The surface this nanobody covers is made of β-strands, the loops beside them and a neighbouring helical face. It offers exposed backbone, a run of nonpolar side chains and several charged groups. It belongs to a predicted nuclease of the RNase H fold, HicB family, from Acidaminococcaceae, and the sequence may be one domain of that protein. All structures and binding effects described here are inferred by computation, and none has been observed.

Target: MKDINFYMNLDYPYEITPEEDSGYHAEIPLLPGCIAHGETEEEALQYLNVAKCEWISGMLERHIPIPQPPYKVISVSHNWKRTGR

Starting nanobody: QVQLQESGGGLVQAGGSLRLSCAASGRTRRIYGLGWFRQAPGKEREFVATIFVRRGETYYTDSVKGRFTISRDNAKNTVYLQMNSLKPDDTAVYYCAALESGYGFIFGVRAYGYWGQGTQVTVSS

Predicted structure:
């Protein structure tokens, strides 16, 4: 049985980008509409994890299939949005 | 603190088109997204479409993809829902809803903190 804990332990690629005005937008492209915003990258990612939990719970409640990430070694989506310095 | 006013509802024959408008006023700087939900008689309120105001990204429920288009006019703080190829199953009260900054599951009603009064759309055969 795939429950909330199963999906929360999967490594979903995410994207994080600075907003023009202030703060950071975060999203999980494989989970459409799973988004967060924070004043720092760390805050945005923390809120994104909460949003992921809410997203998955909403889909499980509705009996809608949840996409799973590929089993690839590299979660590359956030690397191109971060300077890495 | 945010007020939402819908307009553009009405009666239309199947295959026809309608354009809904939602004007946002008040403390709109904290609005991250604007969207549409609908509620048919005897059913729960369901997600239709949302647009993120800064990023311009759009999301649609599957049953309206290719027929409905959500768009916005930043100068007027107004969001539109262009509804084409209307079907009797699209008959519902359509509600405008606002998503404040933070986080959320945008397909669920709980993410949206502000709601309009609704506008009736009736599609006759």
């Amino acid at each position: 049985m795939k429950d909330i804990n199963f999906y929360m332990n999967l490594d979903y690629p995410y994207e994080i980008t600075p907003e023009e005005d202030s703060g950071y937008h975060a999203e999980i492209p494989l989970l459409p509409g799973c988004i967060a915003h924070g004043e720092t990258e760390e805050e945005a990612l923390q809120y994104l994890n909460v949003a992921k939990c809410e997203w998955i719970s909403g889909m499980l409640e509705r009996h809608i299939p949840i996409p799973q990430p590929p089993y690839k070694v590299i979660s590359v989506s956030h690397n191109w949005k971060r300077t890495g310095r | 603190q945010v007020q939402l006013q819908e307009s553009g509802g009405g009666l239309v024959q199947a295959g026809g088109s309608l354009r809904l408008s939602c004007a946002a006023s008040g403390r709109t700087r904290r609005i991250y997204g604007l969207g549409w939900f609908r509620q048919a008689p005897g059913k729960e309120r369901e997600f239709v479409a949302t647009i993120f105001v800064r990023r311009g990204e759009t999301y649609y429920t599957d049953s309206v993809k290719g027929r409905f288009t959500i768009s916005r006019d930043n100068a007027k703080n107004t969001v539109y829902l262009q509804m084409n190829s209307l079907k009797p199953d699209d008959t519902a009260v359509y509600y405008c809803a606002a998503l404040e900054s933070g986080y959320g599951f945008i397909f669920g009603v709980r993410a949206y903190g502000y709601w309009g009064q609704g506008t009736q759309v009736t599609v006759s055969s």

Numbering is sequential along each chain. At the start, the binder's CDR3 runs along a target strand, with G102 and G104 making backbone hydrogen bonds to the target's H37 and I35, while its Y103 and F105 reach the helical face. CDR1 and CDR2 lie against the strand side chains. Each design is compared with the template, the best sequence so far.

The first design replaces E with R at position 57 in CDR2, along with I to V at position 106 and R to E at position 110 in CDR3. It comes out about level in the prediction, so the template stays. The charge reversal at 57 removes an acid that sits near the target's E27, while valine shortens a side chain resting on the target's G33. No reliable pose emerges to show what either accomplishes.

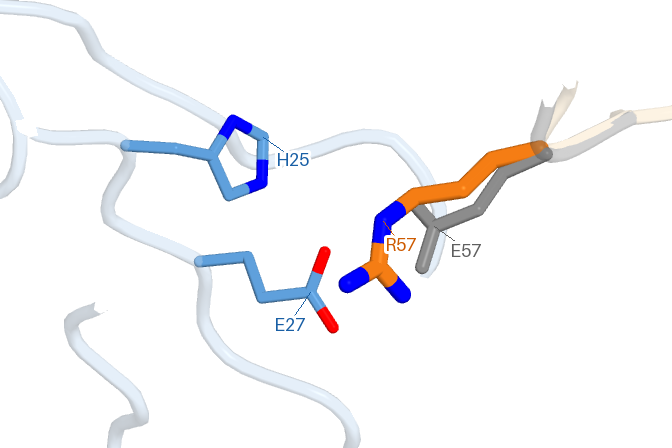
E to R at position 57, laid onto the earlier pose near target H25 and E27, with the old side chain gray, the new one orange and target residues blue. Only one of the repeated predictions is pictured each time, with dashes for its possible hydrogen bonds; the text follows the consensus of the predictions, so the two can differ.

Next come E to P at position 57, G to R at position 104 and F to L at position 105, which together are expected to reduce affinity. Arginine adds bulk where the binder's backbone meets the target's I35, and leucine replaces a ring spread across the target's E54, W55, G58, M59 and R62. Either could disturb the fit, but the pose is too uncertain to tell.

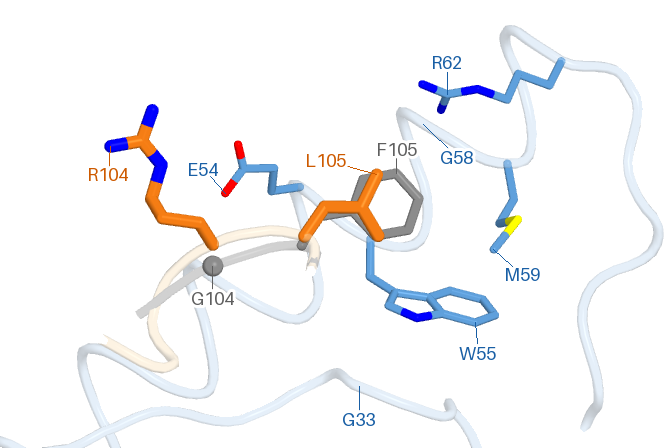
F to L at position 105 and G to R at position 104, with target E54, W55, M59 and R62.

A design with R to H at position 55, E to R at position 57 and G to P at position 102 comes out far ahead in the prediction and becomes the template. The pose shifts. The binder's residue 55 leaves the target's H25 for E19 and H37, and its R57 lies against H25 and forms a salt bridge with E19, so an attraction takes the place of a likely repulsion. Proline keeps the backbone bond to H37 and adds packing against H37 and the target's Y47; its ring may also stiffen CDR3.

Elsewhere the binder's E44 pairs with the target's R62 and its Y59 gains a hydrogen bond to H25, while its F105 withdraws from G58 and R62. The gain belongs to the three replacements as a set.

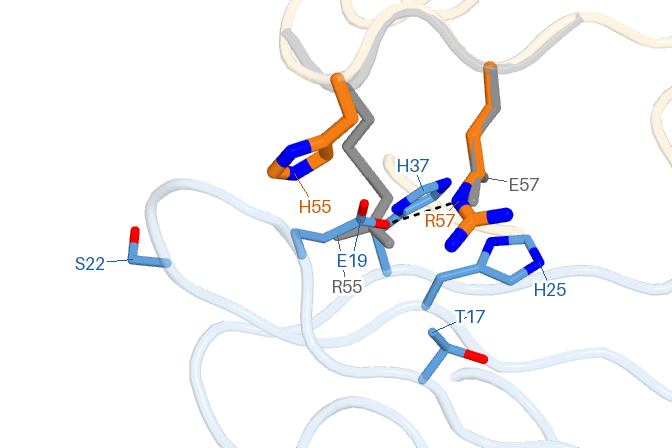
R to H at position 55 and E to R at position 57, with the old binder laid onto the new pose near target E19, H25 and H37.

On its own, F to L at position 105 is expected to reduce affinity sharply. The template's ring covers the target's G33, W55 and M59. Leucine is also hydrophobic, but its branched shape may suit this patch poorly, although the model settles on no pose that could confirm it.

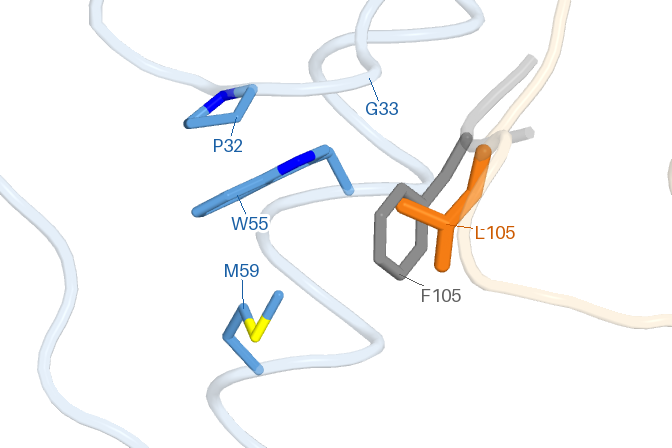
F to L at position 105, with target P32, G33, W55 and M59.

F to W at position 52, in CDR2, is expected to enhance affinity, and this design becomes the template. Phenylalanine touches the target's I35 and H37, whereas tryptophan touches only I35. The broader ring may cover that nonpolar side chain better, but the contacts alone do not explain the gain.

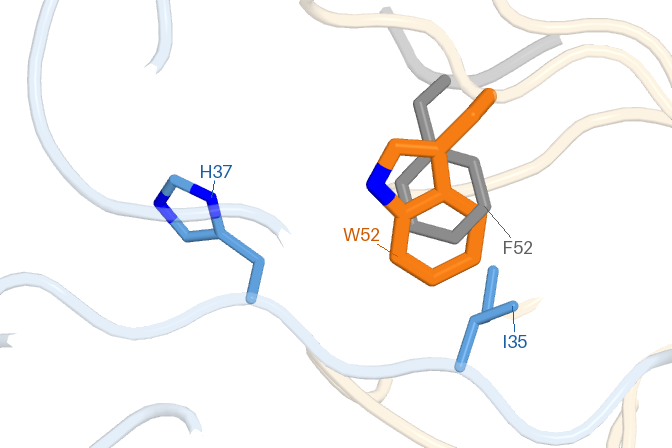
F to W at position 52, with target I35 and H37.

Three CDR3 replacements, F to P at position 105, G to L at position 108 and G to D at position 113, leave predicted affinity about unchanged, and the template is retained. Proline keeps contact with the target's E54 and W55 but gives up G33 and M59. The new leucine grazes the helix from E54 to R62, and position 113 stays out of steady contact. Leucine may partly cover for the missing ring. In this combination, at least, position 105 need not be aromatic.

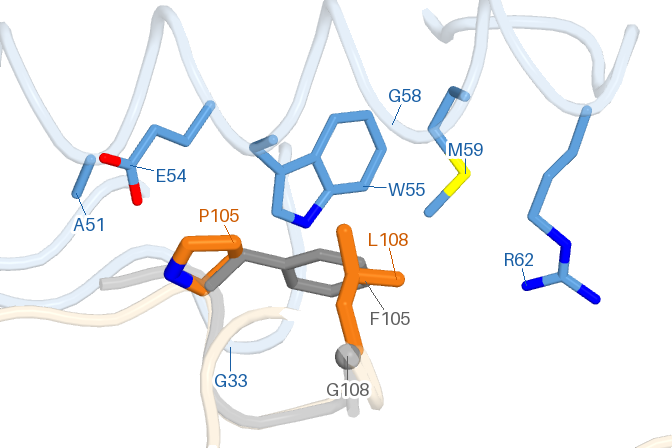
F to P at position 105 and G to L at position 108, with target E54, W55, M59 and R62.

With F to I at position 107, the design falls far behind in the prediction. Phenylalanine rests on the target's loop at P32 and G33, and isoleucine only brushes P32. A flat ring plausibly suits proline and the exposed backbone of glycine better than a branched chain does. The change also spreads: the binder's F105 loses G33, and its R57 switches from the target's E19 to E27.

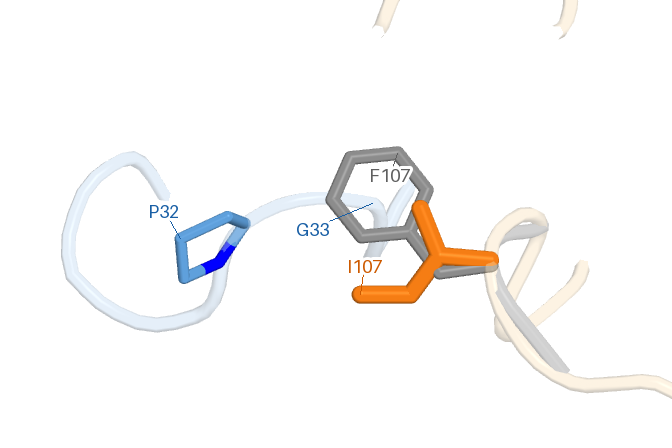
F to I at position 107, with target P32 and G33.

Combining I to V at position 106, F to I at position 107 and G to L at position 108 is expected to reduce affinity greatly. Valine preserves both the backbone bond to the target's G33 and the packing on G33 and I35. Isoleucine, however, leaves the loop and only skims the target's M59 and R62, while leucine meets G58. The binder's R57 again trades E19 for E27. Since the replacement at 107 is costly alone, it could account for the loss.

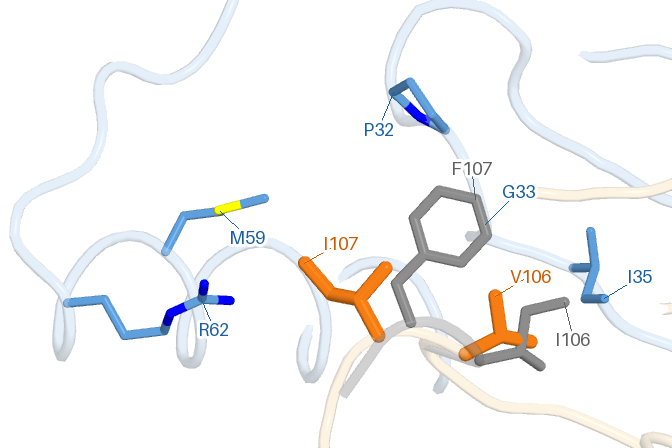
I to V at position 106 and F to I at position 107, with target P32, G33, I35, M59 and R62.

Another design carries W to Y at position 52, P to K at position 102 and F to L at position 105. It comes out far behind in the prediction, with no dependable pose. It alters the packing on the target's I35, Y47 and W55 at once. Leucine at 105 is already unfavorable by itself, so little can be concluded about tyrosine or lysine.

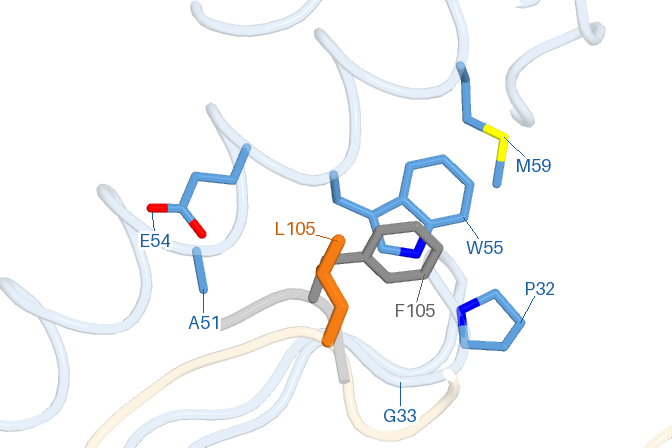
F to L at position 105, with target G33, E54, W55 and M59.

Y to F at position 59, F to V at position 105 and F to Y at position 107 together are expected to reduce affinity. Removing the hydroxyl at 59, in CDR2, ends the hydrogen bond it now makes to the target's E27, though the ring stays on I35. Valine reaches only the target's E54 and W55, and the new tyrosine moves from P32 and G33 to W55 and M59. The binder's R57 also loses its salt bridge. New contacts with the target's H25 and H37 apparently do not make up the difference.

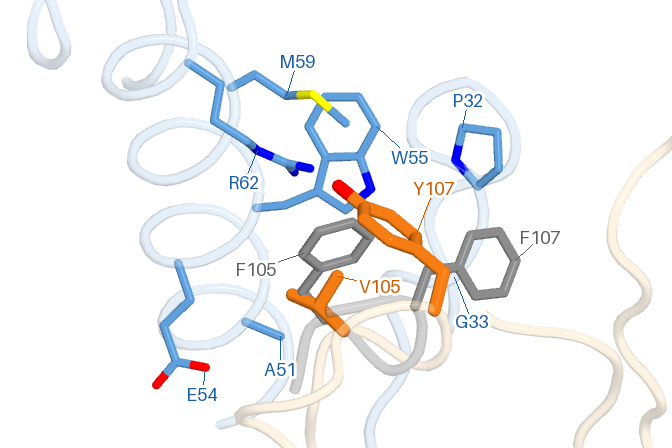
F to V at position 105 and F to Y at position 107, with target P32, G33, E54, W55 and M59.

Taken alone, G to L at position 108 comes out behind in the prediction. Glycine makes no steady contact, and leucine adds just a glancing one with the target's R62. That may be too little to repay lost backbone freedom or crowding beside F105; the earlier level result with this leucine has proline at 105.

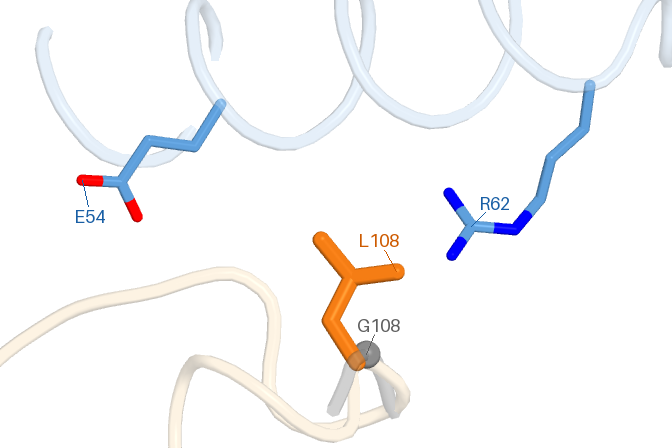
G to L at position 108, with target E54 and R62.

For Y to E at position 103, the expected reduction in affinity is large. Glutamate occupies the same site as tyrosine, among the target's A36, Y47, V50 and A51. It thus brings a charge into largely nonpolar surroundings, close to the target's acidic E54. Loss of hydration and repulsion are both likely costs.

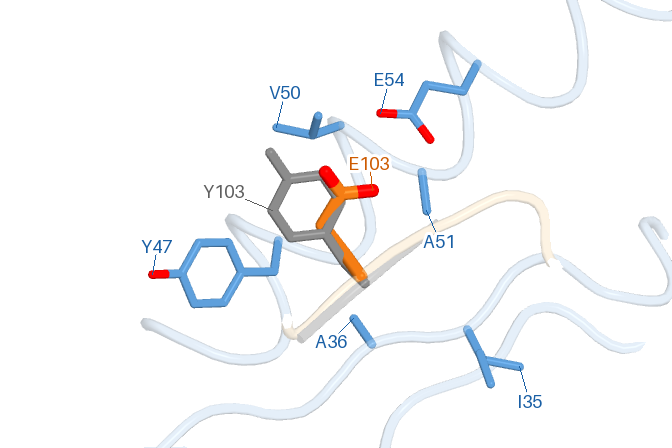
Y to E at position 103, with target A36, Y47, V50, A51 and E54.

A design with R to H at position 54, Y to I at position 59 and G to N at position 104 is expected to reduce affinity substantially. Histidine gains contact with the target's E19, but the binder's H55 and R57 both lose it. Isoleucine gives up tyrosine's hydrogen bond to the target's E27 and its packing on I35, scarcely reaching G33. Asparagine retains the backbone bond to I35. The disrupted CDR2 contacts are a plausible cause, though crowding at 104 cannot be excluded.

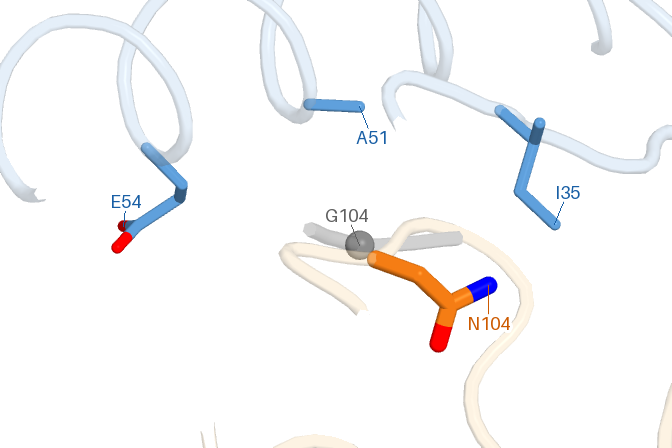
G to N at position 104, with target I35, A51 and E54.

W to S at position 52, P to I at position 102 and Y to I at position 103 put the design far behind in the prediction. Serine is probably too small to cover the target's I35, and the isoleucines replace rings that lie against its Y47. The binder cannot be placed with confidence, so these explanations remain tentative.

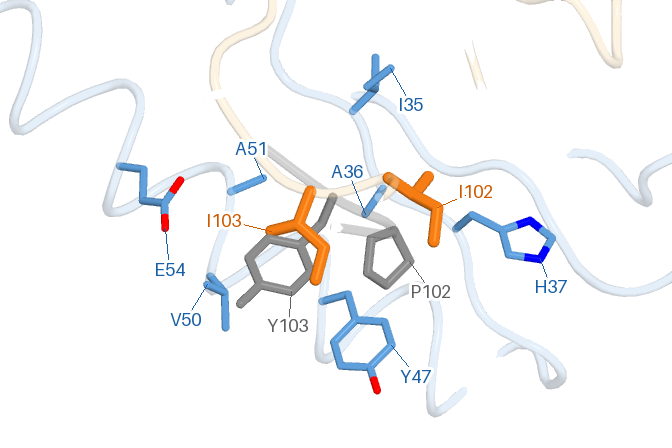
Y to I at position 103 and P to I at position 102, with target A36, H37, Y47 and V50.

With Y to F at position 103, G to L at position 104 and R to Q at position 110, the design is expected to reduce affinity markedly. Phenylalanine drops only a hydroxyl, but leucine adds bulk at the backbone pairing with the target's I35, and glutamine cannot form the salt bridge that R110 makes with the target's E61. Without a trustworthy pose, their effects cannot be separated.

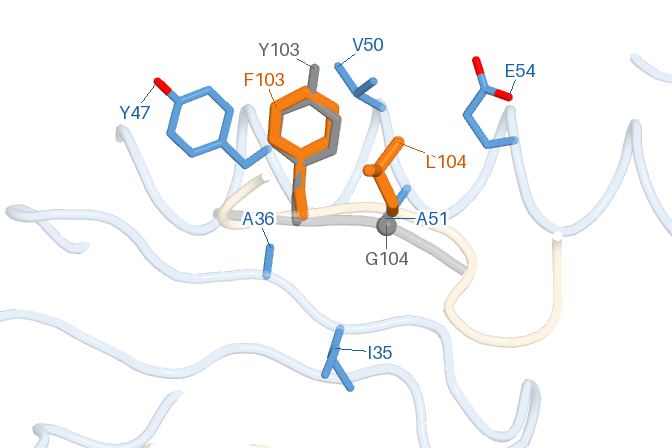
Y to F at position 103 and G to L at position 104, with target I35, A36, Y47 and V50.

The combination of W to R at position 52, P to I at position 102 and I to G at position 106 comes out far behind in the prediction. It puts a charge where tryptophan meets the target's I35, removes proline's constraint and deletes a side chain lying on the target's G33 and I35. The pose is unresolved, but poorer cover for I35 is a reasonable suspicion.

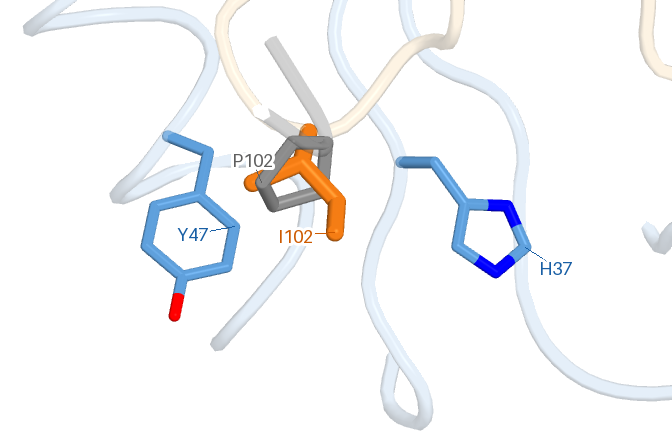
P to I at position 102, with target H37 and Y47.

Y to M at position 103 is expected to reduce affinity, though less severely than glutamate there. Methionine touches the same target residues, A36, Y47, V50 and A51. Its nonpolar character suits them, but a slender, flexible chain probably fills the site less well than a rigid ring.

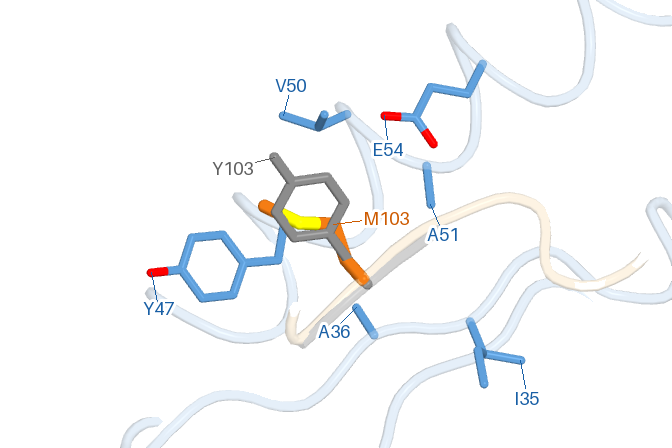
Y to M at position 103, with target A36, Y47, V50 and A51.

The best design overall carries F to W at position 52, R to H at position 55, E to R at position 57 and G to P at position 102. It comes out far ahead of the start in the prediction, and its interface is modelled with confidence.

Final nanobody: QVQLQESGGGLVQAGGSLRLSCAASGRTRRIYGLGWFRQAPGKEREFVATIWVRHGRTYYTDSVKGRFTISRDNAKNTVYLQMNSLKPDDTAVYYCAALESPYGFIFGVRAYGYWGQGTQVTVSS

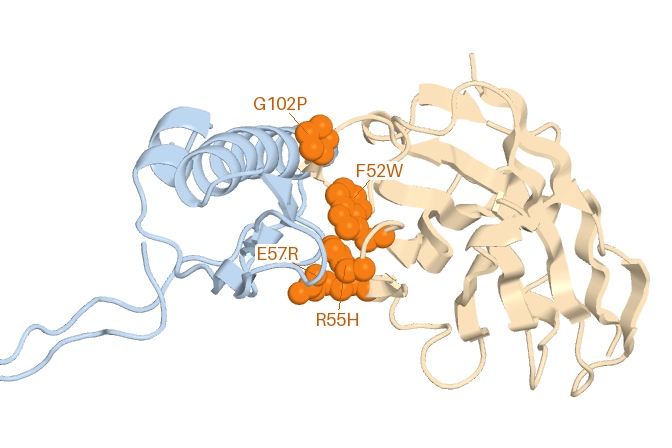
The final complex, with the target pale blue, the binder pale orange and the side chains that differ from the start as orange spheres.

The predictions favor a CDR3 that pairs its backbone with the target's H37, I35 and G33 through binder positions 102, 104 and 106, holding proline, glycine and isoleucine. Around that pairing they favor rings: Y103 in the target's nonpolar site by Y47, F107 on its P32 and G33, W52 on its I35, and F105 on its W55 and M59, although proline at 105 is tolerated in one combination. At the polar margins, the binder's H55 and R57 meet the target's E19, its Y59 hydrogen-bonds to E27 and its R110 pairs with E61, though none of these is tested alone.

The clearest things to avoid, by prediction, are an acid at 103, leucine at 105 and isoleucine at 107. Methionine at 103 and a lone leucine at 108 cost less, and larger residues at 104 appear only in designs that fall behind. Hydrophobicity alone does not seem to be enough on this surface, where the shape of the side chain also counts.